# Reading a nanobody interface with a Rhodobacterales toxin

The target is a toxin from Rhodobacterales bacteria, or possibly one domain of it. The site is mostly helical, with some strand and loop residues, and mixes charged and hydrophobic side chains.

Target sequence: MADPRWVIRPAARADLAAIWRYGLETWGEAQADAYADSLFALFDLLADFPEMARERSEFTPPVRIHPSGAHLVIYRLEQGCPDILRILHARQDLTAYLSE

Starting nanobody: QWQLVESGGGLVQAGGSLRLSCTASGFTVREALMGWYRQTAGNEREWVAFIWPGGYTEYADSVEGRFTISRDNAKNTVYLQMNSLKPEDTAVYYCAADSLENYESYDFDYWGQGTPVTVSS

Computed backbone of the complex, before any changes:
Amino acid sequence: MADPRWVIRPAARADLAAIWRYGLETWGEAQADAYADSLFALFDLLADFPEMARERSEFTPPVRIHPSGAHLVIYRLEQGCPDILRILHARQDLTAYLSE
Amino acid sequence: QWQLVESGGGLVQAGGSLRLSCTASGFTVREALMGWYRQTAGNEREWVAFIWPGGYTEYADSVEGRFTISRDNAKNTVYLQMNSLKPEDTAVYYCAADSLENYESYDFDYWGQGTPVTVSS
């Protein structure tokens, strides 16, 4: 019975890969890897404290948003487990990306 | 076109070790989500281990501490080092790759043919 500590949606997986590729091209592999590691560390933290970010009812369904570097990690809870929906740059219009 | 070729499977005694290899062609393993799955007769494939483009690794609870996924970017190859093997690790092991470009599917894009592993007691 191996339940994951968190799960990551296909769109968020693609976001993470794009962030890593941009970092590789811009700052080099070491910094790109370190930035990706900080995102994964945040996912582990959210698994420990799933309600640390407040629920934003202005979205349908509601989401929780936590910053990480230049990005925002967008998640909701499924039976107490973080479900990572998107990883968006902090300057992006969230309503354009969160219409599910 | 993407291809994945597994090798290294075989028969091994319980408590033993085995290293699986998966060599990719047509793409760079560093830039993909690479993984190992396994399947026993009559069951769905279950994930075993993932390695992300940045080097982050994930393991199923049943193998954590015993198995290690790694890659050699120069050889475009992913490995699964399997230690302290148990009879319940007996399965066909598949290498899989996801380009991380499909926003709507959890499915891996490409699969190897599989390499059988038998662990005898």
């Amino acid at each position: 019975m191996a339940d994951p500590r968190w799960v990551i949606r296909p769109a968020a997986r693609a976001d993470l890969a794009a962030i890593w590729r941009y970092g590789l091209e811009t700052w080099g592999e070491a910094q790109a890897d370190a930035y990706a590691d900080s995102l994964f560390a945040l996912f582990d933290l959210l698994a420990d404290f799933p309600e640390m970010a407040r629920e934003r009812s202005e979205f349908t369904p509601p989401v929780r948003i936590h910053p990480s570097g230049a990005h925002l990690v967008i998640y909701r809870l499924e039976q107490g487990c973080p479900d990572i929906l998107r990883i968006l740059h902090a300057r992006q219009d969230l309503t354009a990306y969160l219409s599910e | 076109q993407w291809q994945l070729v597994e090798s290294g499977g075989g028969l091994v005694q319980a408590g033993g070790s085995l290293r699986l290899s998966c060599t990719a062609s047509g793409f760079t393993v560093r830039e993909a989500l690479m993984g190992w799955y396994r399947q026993t007769a009559g069951n769905e494939r279950e994930w075993v281990a993932f390695i992300w483009p940045g080097g982050y690794t994930e393991y199923a609870d049943s193998v954590e501490g015993r198995f290690t996924i790694s890659r050699d970017n120069a050889k475009n190859t992913v490995y699964l080092q399997m230690n302290s093997l148990k009879p319940e690790d007996t399965a066909v092991y598949y290498c899989a790759a996801d380009s991380l470009e499909n926003y709507e599917s959890y499915d891996f894009d490409y699969w190897g043919q599989g390499t059988p592993v038998t662990v005898s007691s």

Nothing here is measured: all structures and effects on binding are computed predictions. Numbering runs sequentially along each chain and follows no antibody scheme. Target residues are always labelled as such, and the rest belong to the binder.

At the start, all three binding loops reach the site. Arg30 in CDR1 pairs with target Glu29, and Trp52 in CDR2 rests against target Ile8, Arg13, Leu16 and Phe40. CDR3 runs along the stretch from target Arg9 to Arg21. Each step is compared with the reference, meaning the best design so far.

## Step 1: Tyr103 to Arg

In the Tyr103 to Arg variant, predicted recognition of the target is greatly improved. Either CDR3 residue lies against target Ala11 and Ala14, with a backbone hydrogen bond to the former. Arginine adds a hydrogen bond to that same backbone and a salt bridge to target Asp15, which here may outweigh repulsion from nearby target Arg86. This variant becomes the reference.

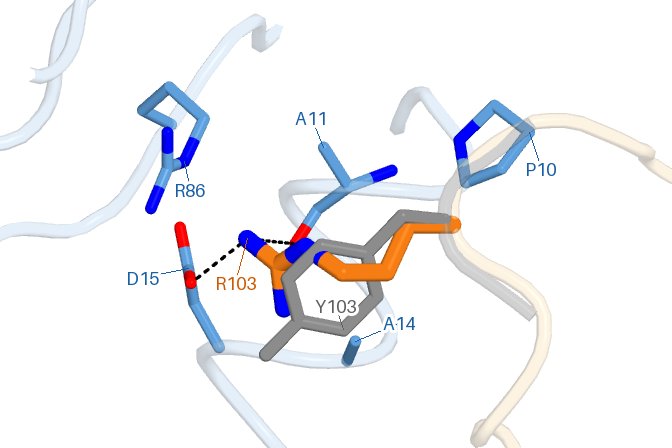
Tyr103 to Arg, with the old side chain gray, the new one orange, and target Pro10, Ala11, Ala14, Asp15 and Arg86 blue. Each close-up shows one of several predicted models, with close polar atoms joined by dashes; some don't hold up in repeat predictions, and the text doesn't count them.

## Step 2: Glu31 to Phe and Glu58 to Gln

Together, Glu31 to Phe and Glu58 to Gln render the binder stickier in the model. Glu31 lies against target Trp20, whereas phenylalanine also covers target Arg21 and Leu24, a surface offering plenty of nonpolar carbon. In CDR2, Gln58 settles onto target Trp6, which glutamate only grazes. Meanwhile, Arg30 leaves target Trp20 and Tyr56 leaves target Trp6. Either substitution could supply the gain, and both are carried forward.

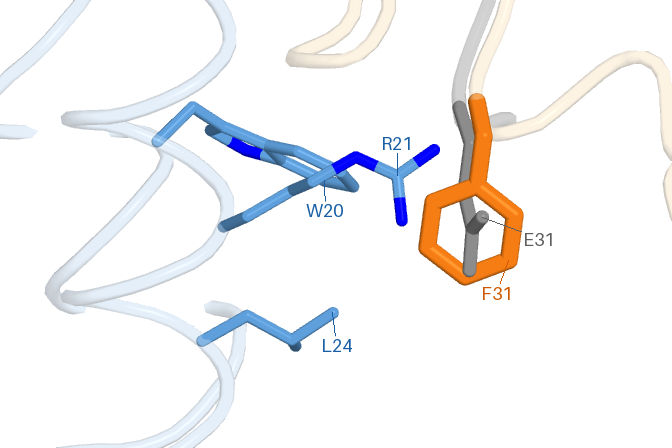
Glu31 to Phe beside target Trp20, Arg21 and Leu24.

## Step 3: Ser105 to Val

Computed against the reference, Ser105 to Val is negative for binding. Both CDR3 side chains merely brush target Pro10, so the contacts do not explain the loss. Serine stays.

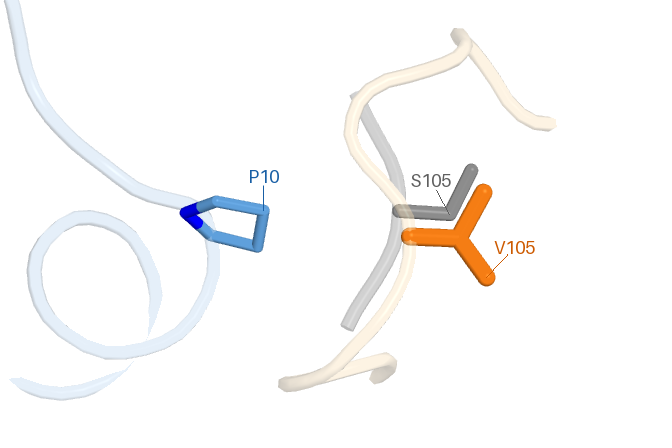
Ser105 to Val near target Pro10.

## Step 4: Tyr106 to Trp

Tyr106 to Trp yields a binder predicted to be about equivalent to the reference. Tyrosine, in CDR3, covers target Arg9 and Pro10, and the larger ring extends to target Val7 and Ile8. Wider contact need not bring a benefit, and tyrosine is kept.

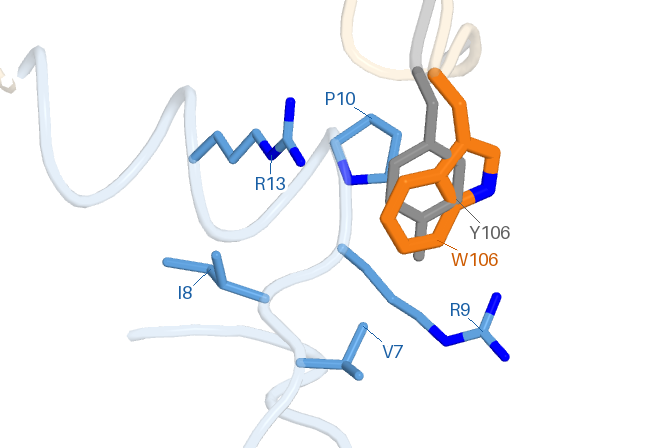
Tyr106 to Trp with target Val7, Ile8, Arg9, Pro10 and Arg13.

## Step 5: Trp52 to Tyr and Tyr56 to Leu

Summed up briefly, the prediction for Trp52 to Tyr with Tyr56 to Leu is far worse. In the reference, both CDR2 rings meet target Phe40, and Trp52 also spans target Ile8, Arg13 and Leu16. The variant cannot be placed reliably on the target and is dropped. Smaller side chains may underfill this largely hydrophobic patch, though their effects are not separated.

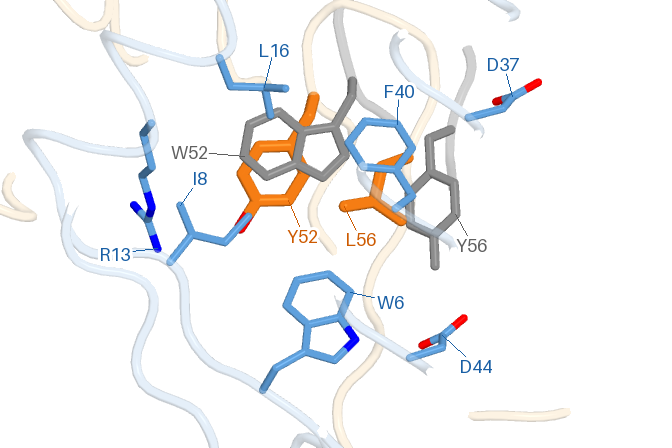
Trp52 to Tyr and Tyr56 to Leu, with target residues including Ile8, Arg13, Leu16 and Phe40.

## Step 6: Leu33 to Gln

With Leu33 to Gln, modelled recognition is roughly equal to that of the reference. The CDR1 leucine hardly reaches target Arg13, while glutamine hydrogen-bonds to it. Arg30 also shifts, gaining a salt bridge to target Asp33. New polar contacts may only repay the cost of shedding water, and the substitution is not kept.

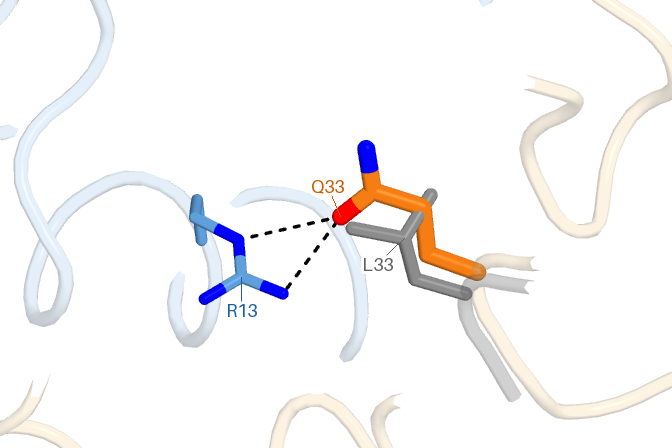
Leu33 to Gln beside target Arg13.

## Step 7: Arg30 to Lys

Arg30 to Lys leaves the binder about as sticky in the prediction. Lysine preserves the salt bridge to target Glu29 and leans on target Trp20 instead of target Leu24. Either long, positive side chain seems to serve, and the reference keeps arginine.

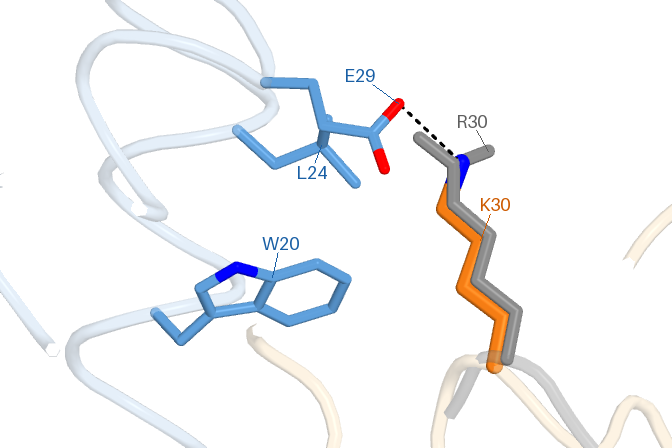
Arg30 to Lys with target Trp20, Leu24 and Glu29.

## Step 8: Tyr56 to Phe and Arg103 to His

For Tyr56 to Phe with Arg103 to His, the computed outcome is strongly negative. Phe56 still meets target Phe40. His103 retains target Ala14 but loses the hydrogen bonds to target Ala11 and the salt bridge to target Asp15, and Arg30, Phe31 and Tyr106 lose some packing. The contacts cast suspicion on histidine, but the missing hydroxyl at position 56 could also matter. Neither is kept.

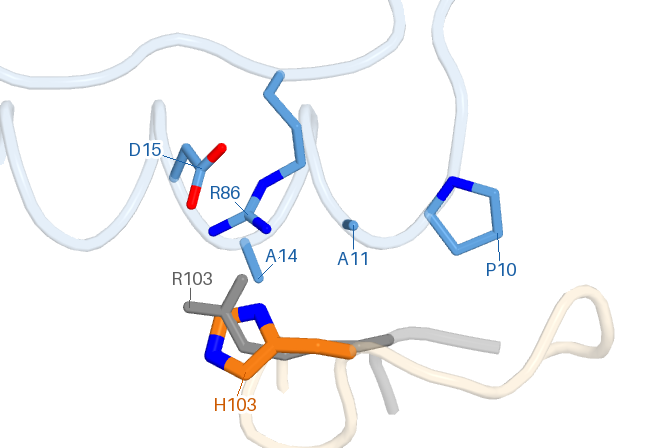
Arg103 to His with target Pro10, Ala11, Ala14, Asp15 and Arg86.

## Step 9: Asn102 to Ile

Asn102 to Ile is expected to yield a much looser binder. The CDR3 asparagine only skims target Pro10, isoleucine finds no lasting contact, and Arg30 leaves target Leu24. These small changes do not explain so large a loss. Asparagine, which stays, may help shape the loop.

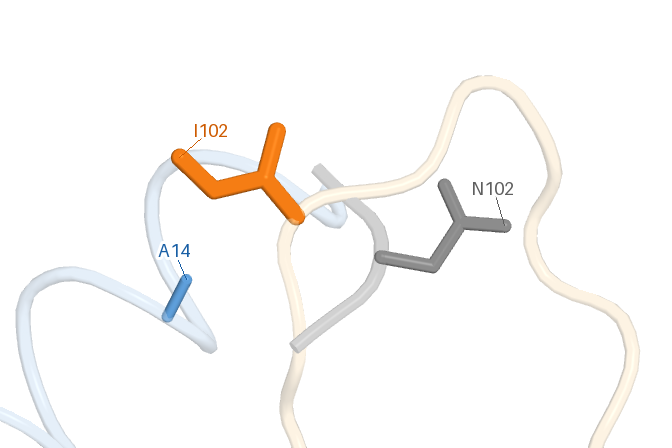
Asn102 to Ile near target Ala14.

## Step 10: Leu33 to Phe and Gly54 to Asp

In short, Leu33 to Phe with Gly54 to Asp is predicted to be far worse. In the reference, Leu33 grazes target Arg13, and Gly54 in CDR2 grazes target Trp20 and Asp33. No dependable bound arrangement emerges for the variant, which is dropped. Aspartate might crowd the site or repel target Asp33, but the bulkier Phe33 cannot be excluded.

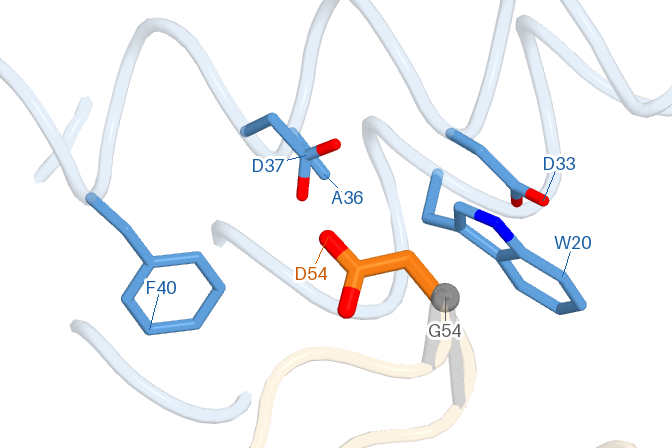
Gly54 to Asp, with the variant laid onto the earlier design's pose, near target Trp20, Asp33, Ala36, Asp37 and Phe40.

## Step 11: Leu33 to Phe and Asp98 to Asn

In the variant pairing Leu33 to Phe with Asp98 to Asn, predicted recognition is much poorer. Phe33 presses against target Arg13, while neutral Asn98 in CDR3 gives up the salt bridge to that residue. Leu100 loses hold of it too, and CDR1 contacts shift. Disturbance around target Arg13 is a plausible cause, but neither substitution is isolated, and neither is kept.

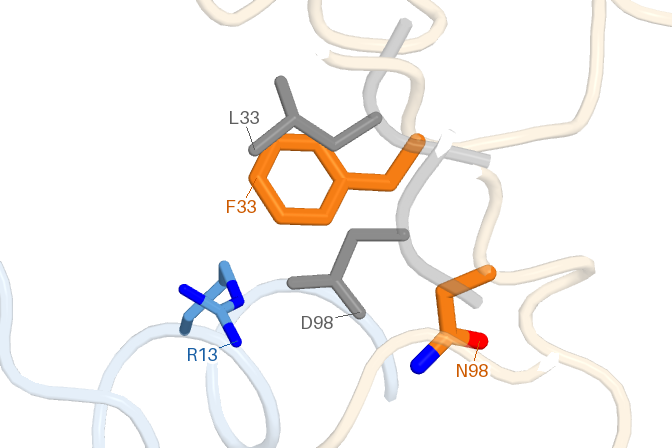
Asp98 to Asn and Leu33 to Phe around target Arg13.

## Step 12: Ala32 to Tyr

Ala32 to Tyr makes the modelled binder stickier. Neither CDR1 residue has a persistent target contact, so the effect is probably indirect. Arg30 trades target Leu24 for packing against target Trp20 and Glu29 and a salt bridge to target Asp33, while Asp98 loses its bridge to target Arg13. Tyrosine may favor a useful loop shape, and this variant becomes the reference.

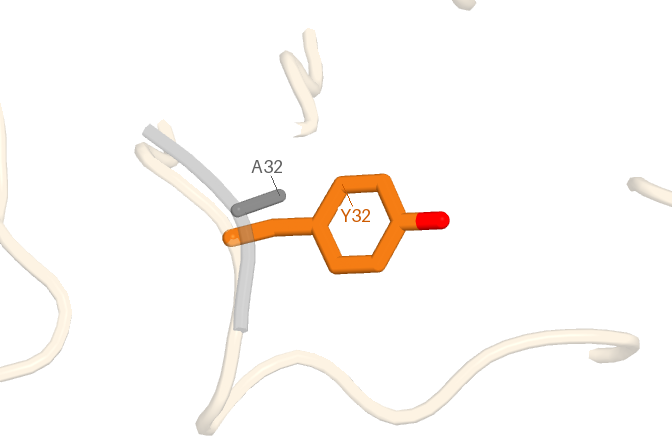
Ala32 to Tyr, with no target residue close enough to draw.

## Step 13: Arg103 to Tyr and Tyr106 to Glu

Computed against the new reference, Arg103 to Tyr with Tyr106 to Glu is negative for binding. Position 103 loses its salt bridge to target Asp15, although Asp98 regains its own. Glu106 still touches target Pro10 but lacks tyrosine's packing against target Arg13 and its hydrogen bond to the target Ile8 backbone. The pair is set aside.

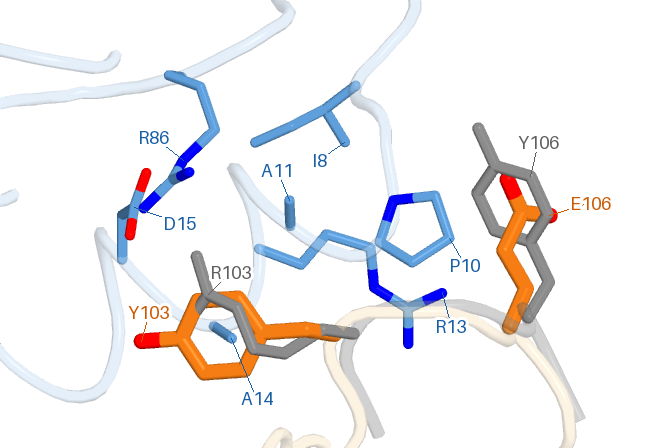
Arg103 to Tyr and Tyr106 to Glu, with target residues including Ile8, Pro10, Arg13 and Asp15.

## Step 14: Trp52 to Met

Trp52 to Met yields a far looser binder in the prediction. Tryptophan spans target Ile8, Arg13 and Phe40, whereas the methionine variant's placement is too uncertain to assign contacts. A flexible chain probably cannot replace the broad, rigid ring, which stays.

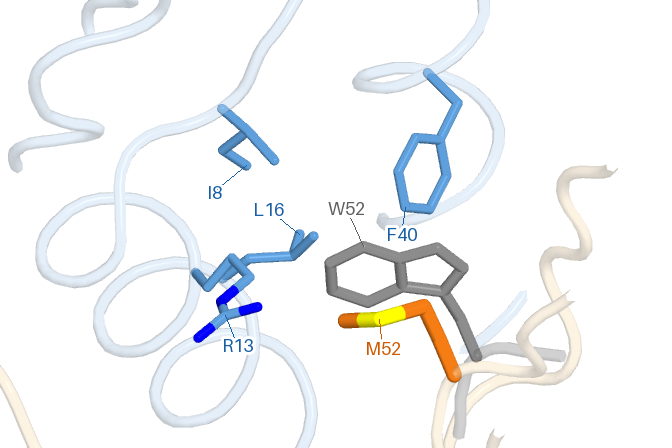
Trp52 to Met with target Ile8, Arg13, Leu16 and Phe40.

## Step 15: Arg103 to Tyr

In a word, the prediction for Arg103 to Tyr alone is neutral. Tyrosine loses the bridge to target Asp15 but keeps the backbone hydrogen bond to target Ala11 and the packing against target Ala11 and Ala14. Arginine stays, though its advantage in step 1 apparently depends on the surrounding sequence. This result also points to Glu106 as the likely liability in step 13.

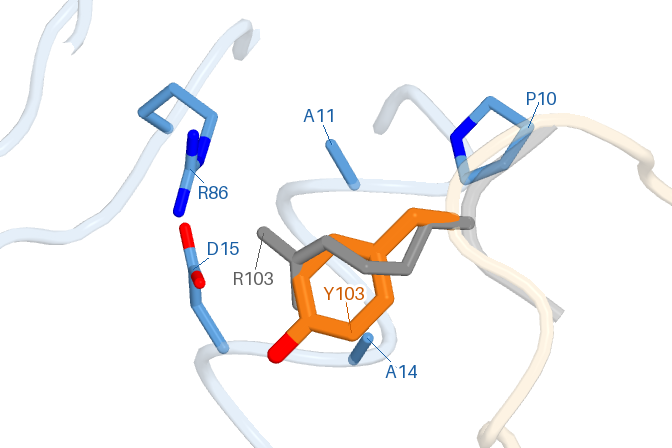
Arg103 to Tyr with target Pro10, Ala11, Ala14, Asp15 and Arg86.

## Step 16: Arg30 to Thr and Leu100 to Arg

With Arg30 to Thr and Leu100 to Arg, computed recognition is much poorer. Short, neutral Thr30 loses the bridges to target Glu29 and Asp33 and scarcely reaches target Trp20. In CDR3, Arg100 meets target Ala14 instead of target Arg13 and Ala17, perhaps repelled by the like charge. Arg103 and Tyr106 also lose polar contacts. Either substitution could be responsible, and both are dropped.

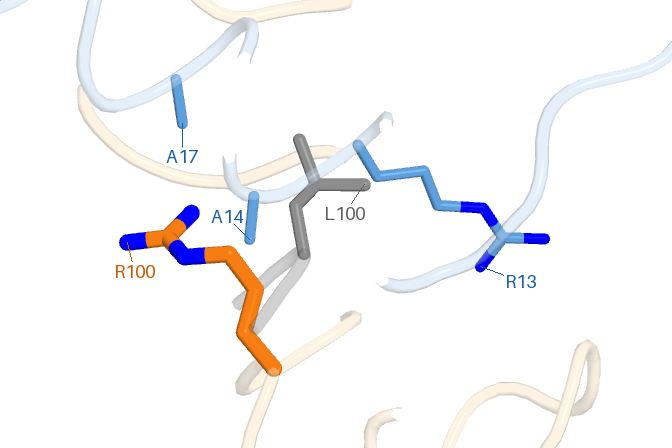
Leu100 to Arg, with the old binder laid onto the new pose, near target Arg13, Ala14 and Ala17.

## Step 17: Trp52 to Ile

Trp52 to Ile renders the binder far less sticky in the model. Where tryptophan covers target Ile8, Arg13 and Phe40, isoleucine gives no trustworthy complex. As with methionine, hydrophobicity alone seems insufficient, and Trp52 stays.

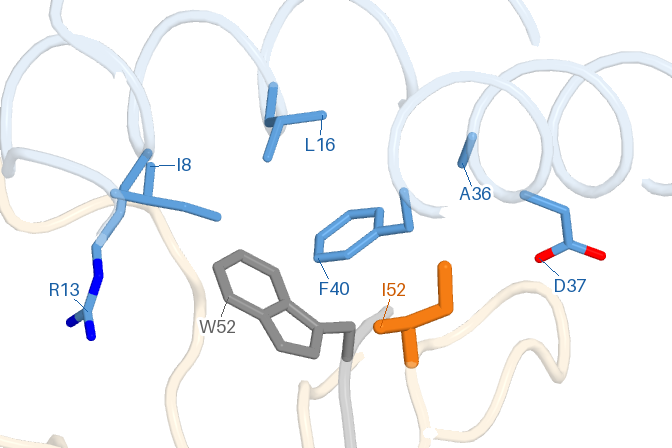
Trp52 to Ile with target residues including Ile8, Arg13, Leu16 and Phe40.

## The best design and what this target wants

The step 12 variant ranks highest, with predicted binding far better than the start's and a confidently modelled interface. It carries Glu31 to Phe, Ala32 to Tyr, Glu58 to Gln and Tyr103 to Arg.

Final nanobody: QWQLVESGGGLVQAGGSLRLSCTASGFTVRFYLMGWYRQTAGNEREWVAFIWPGGYTQYADSVEGRFTISRDNAKNTVYLQMNSLKPEDTAVYYCAADSLENRESYDFDYWGQGTPVTVSS

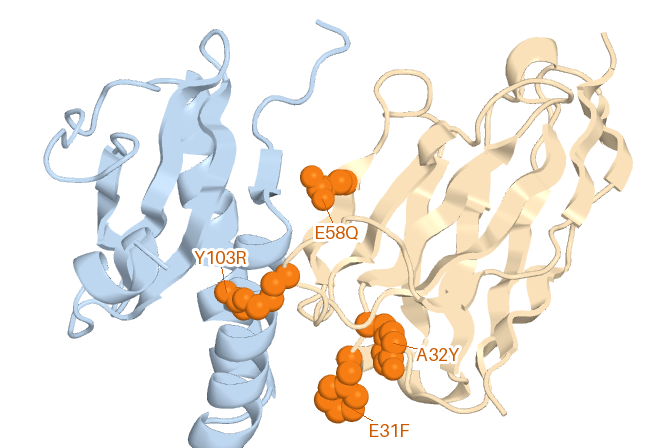
The whole final complex, with the target pale blue, the binder pale orange and side chains that differ from the start as orange spheres.

The predictions most consistently favor tryptophan at position 52, against target Ile8, Arg13 and Phe40, with Tyr56 alongside. In CDR1 they favor a long, positive residue at 30 facing target Glu29, and tyrosine at 32, probably as indirect support. Phe31 over target Trp20, Arg21 and Leu24 is favored in company with Gln58.

In CDR3, the favored design holds Leu100 against target Arg13 and Ala17. Position 103 accepts arginine or tyrosine in the final background, both preserving the backbone bond to target Ala11. Position 106 appears to prefer a large aromatic ring over target Pro10.

The predictions argue against smaller residues at 52, isoleucine at 102, valine at 105 and probably glutamate at 106. Thr30, Phe33, Asp54, Leu56, Phe56, Asn98, Arg100 and His103 also warrant caution, although each appears only in paired substitutions.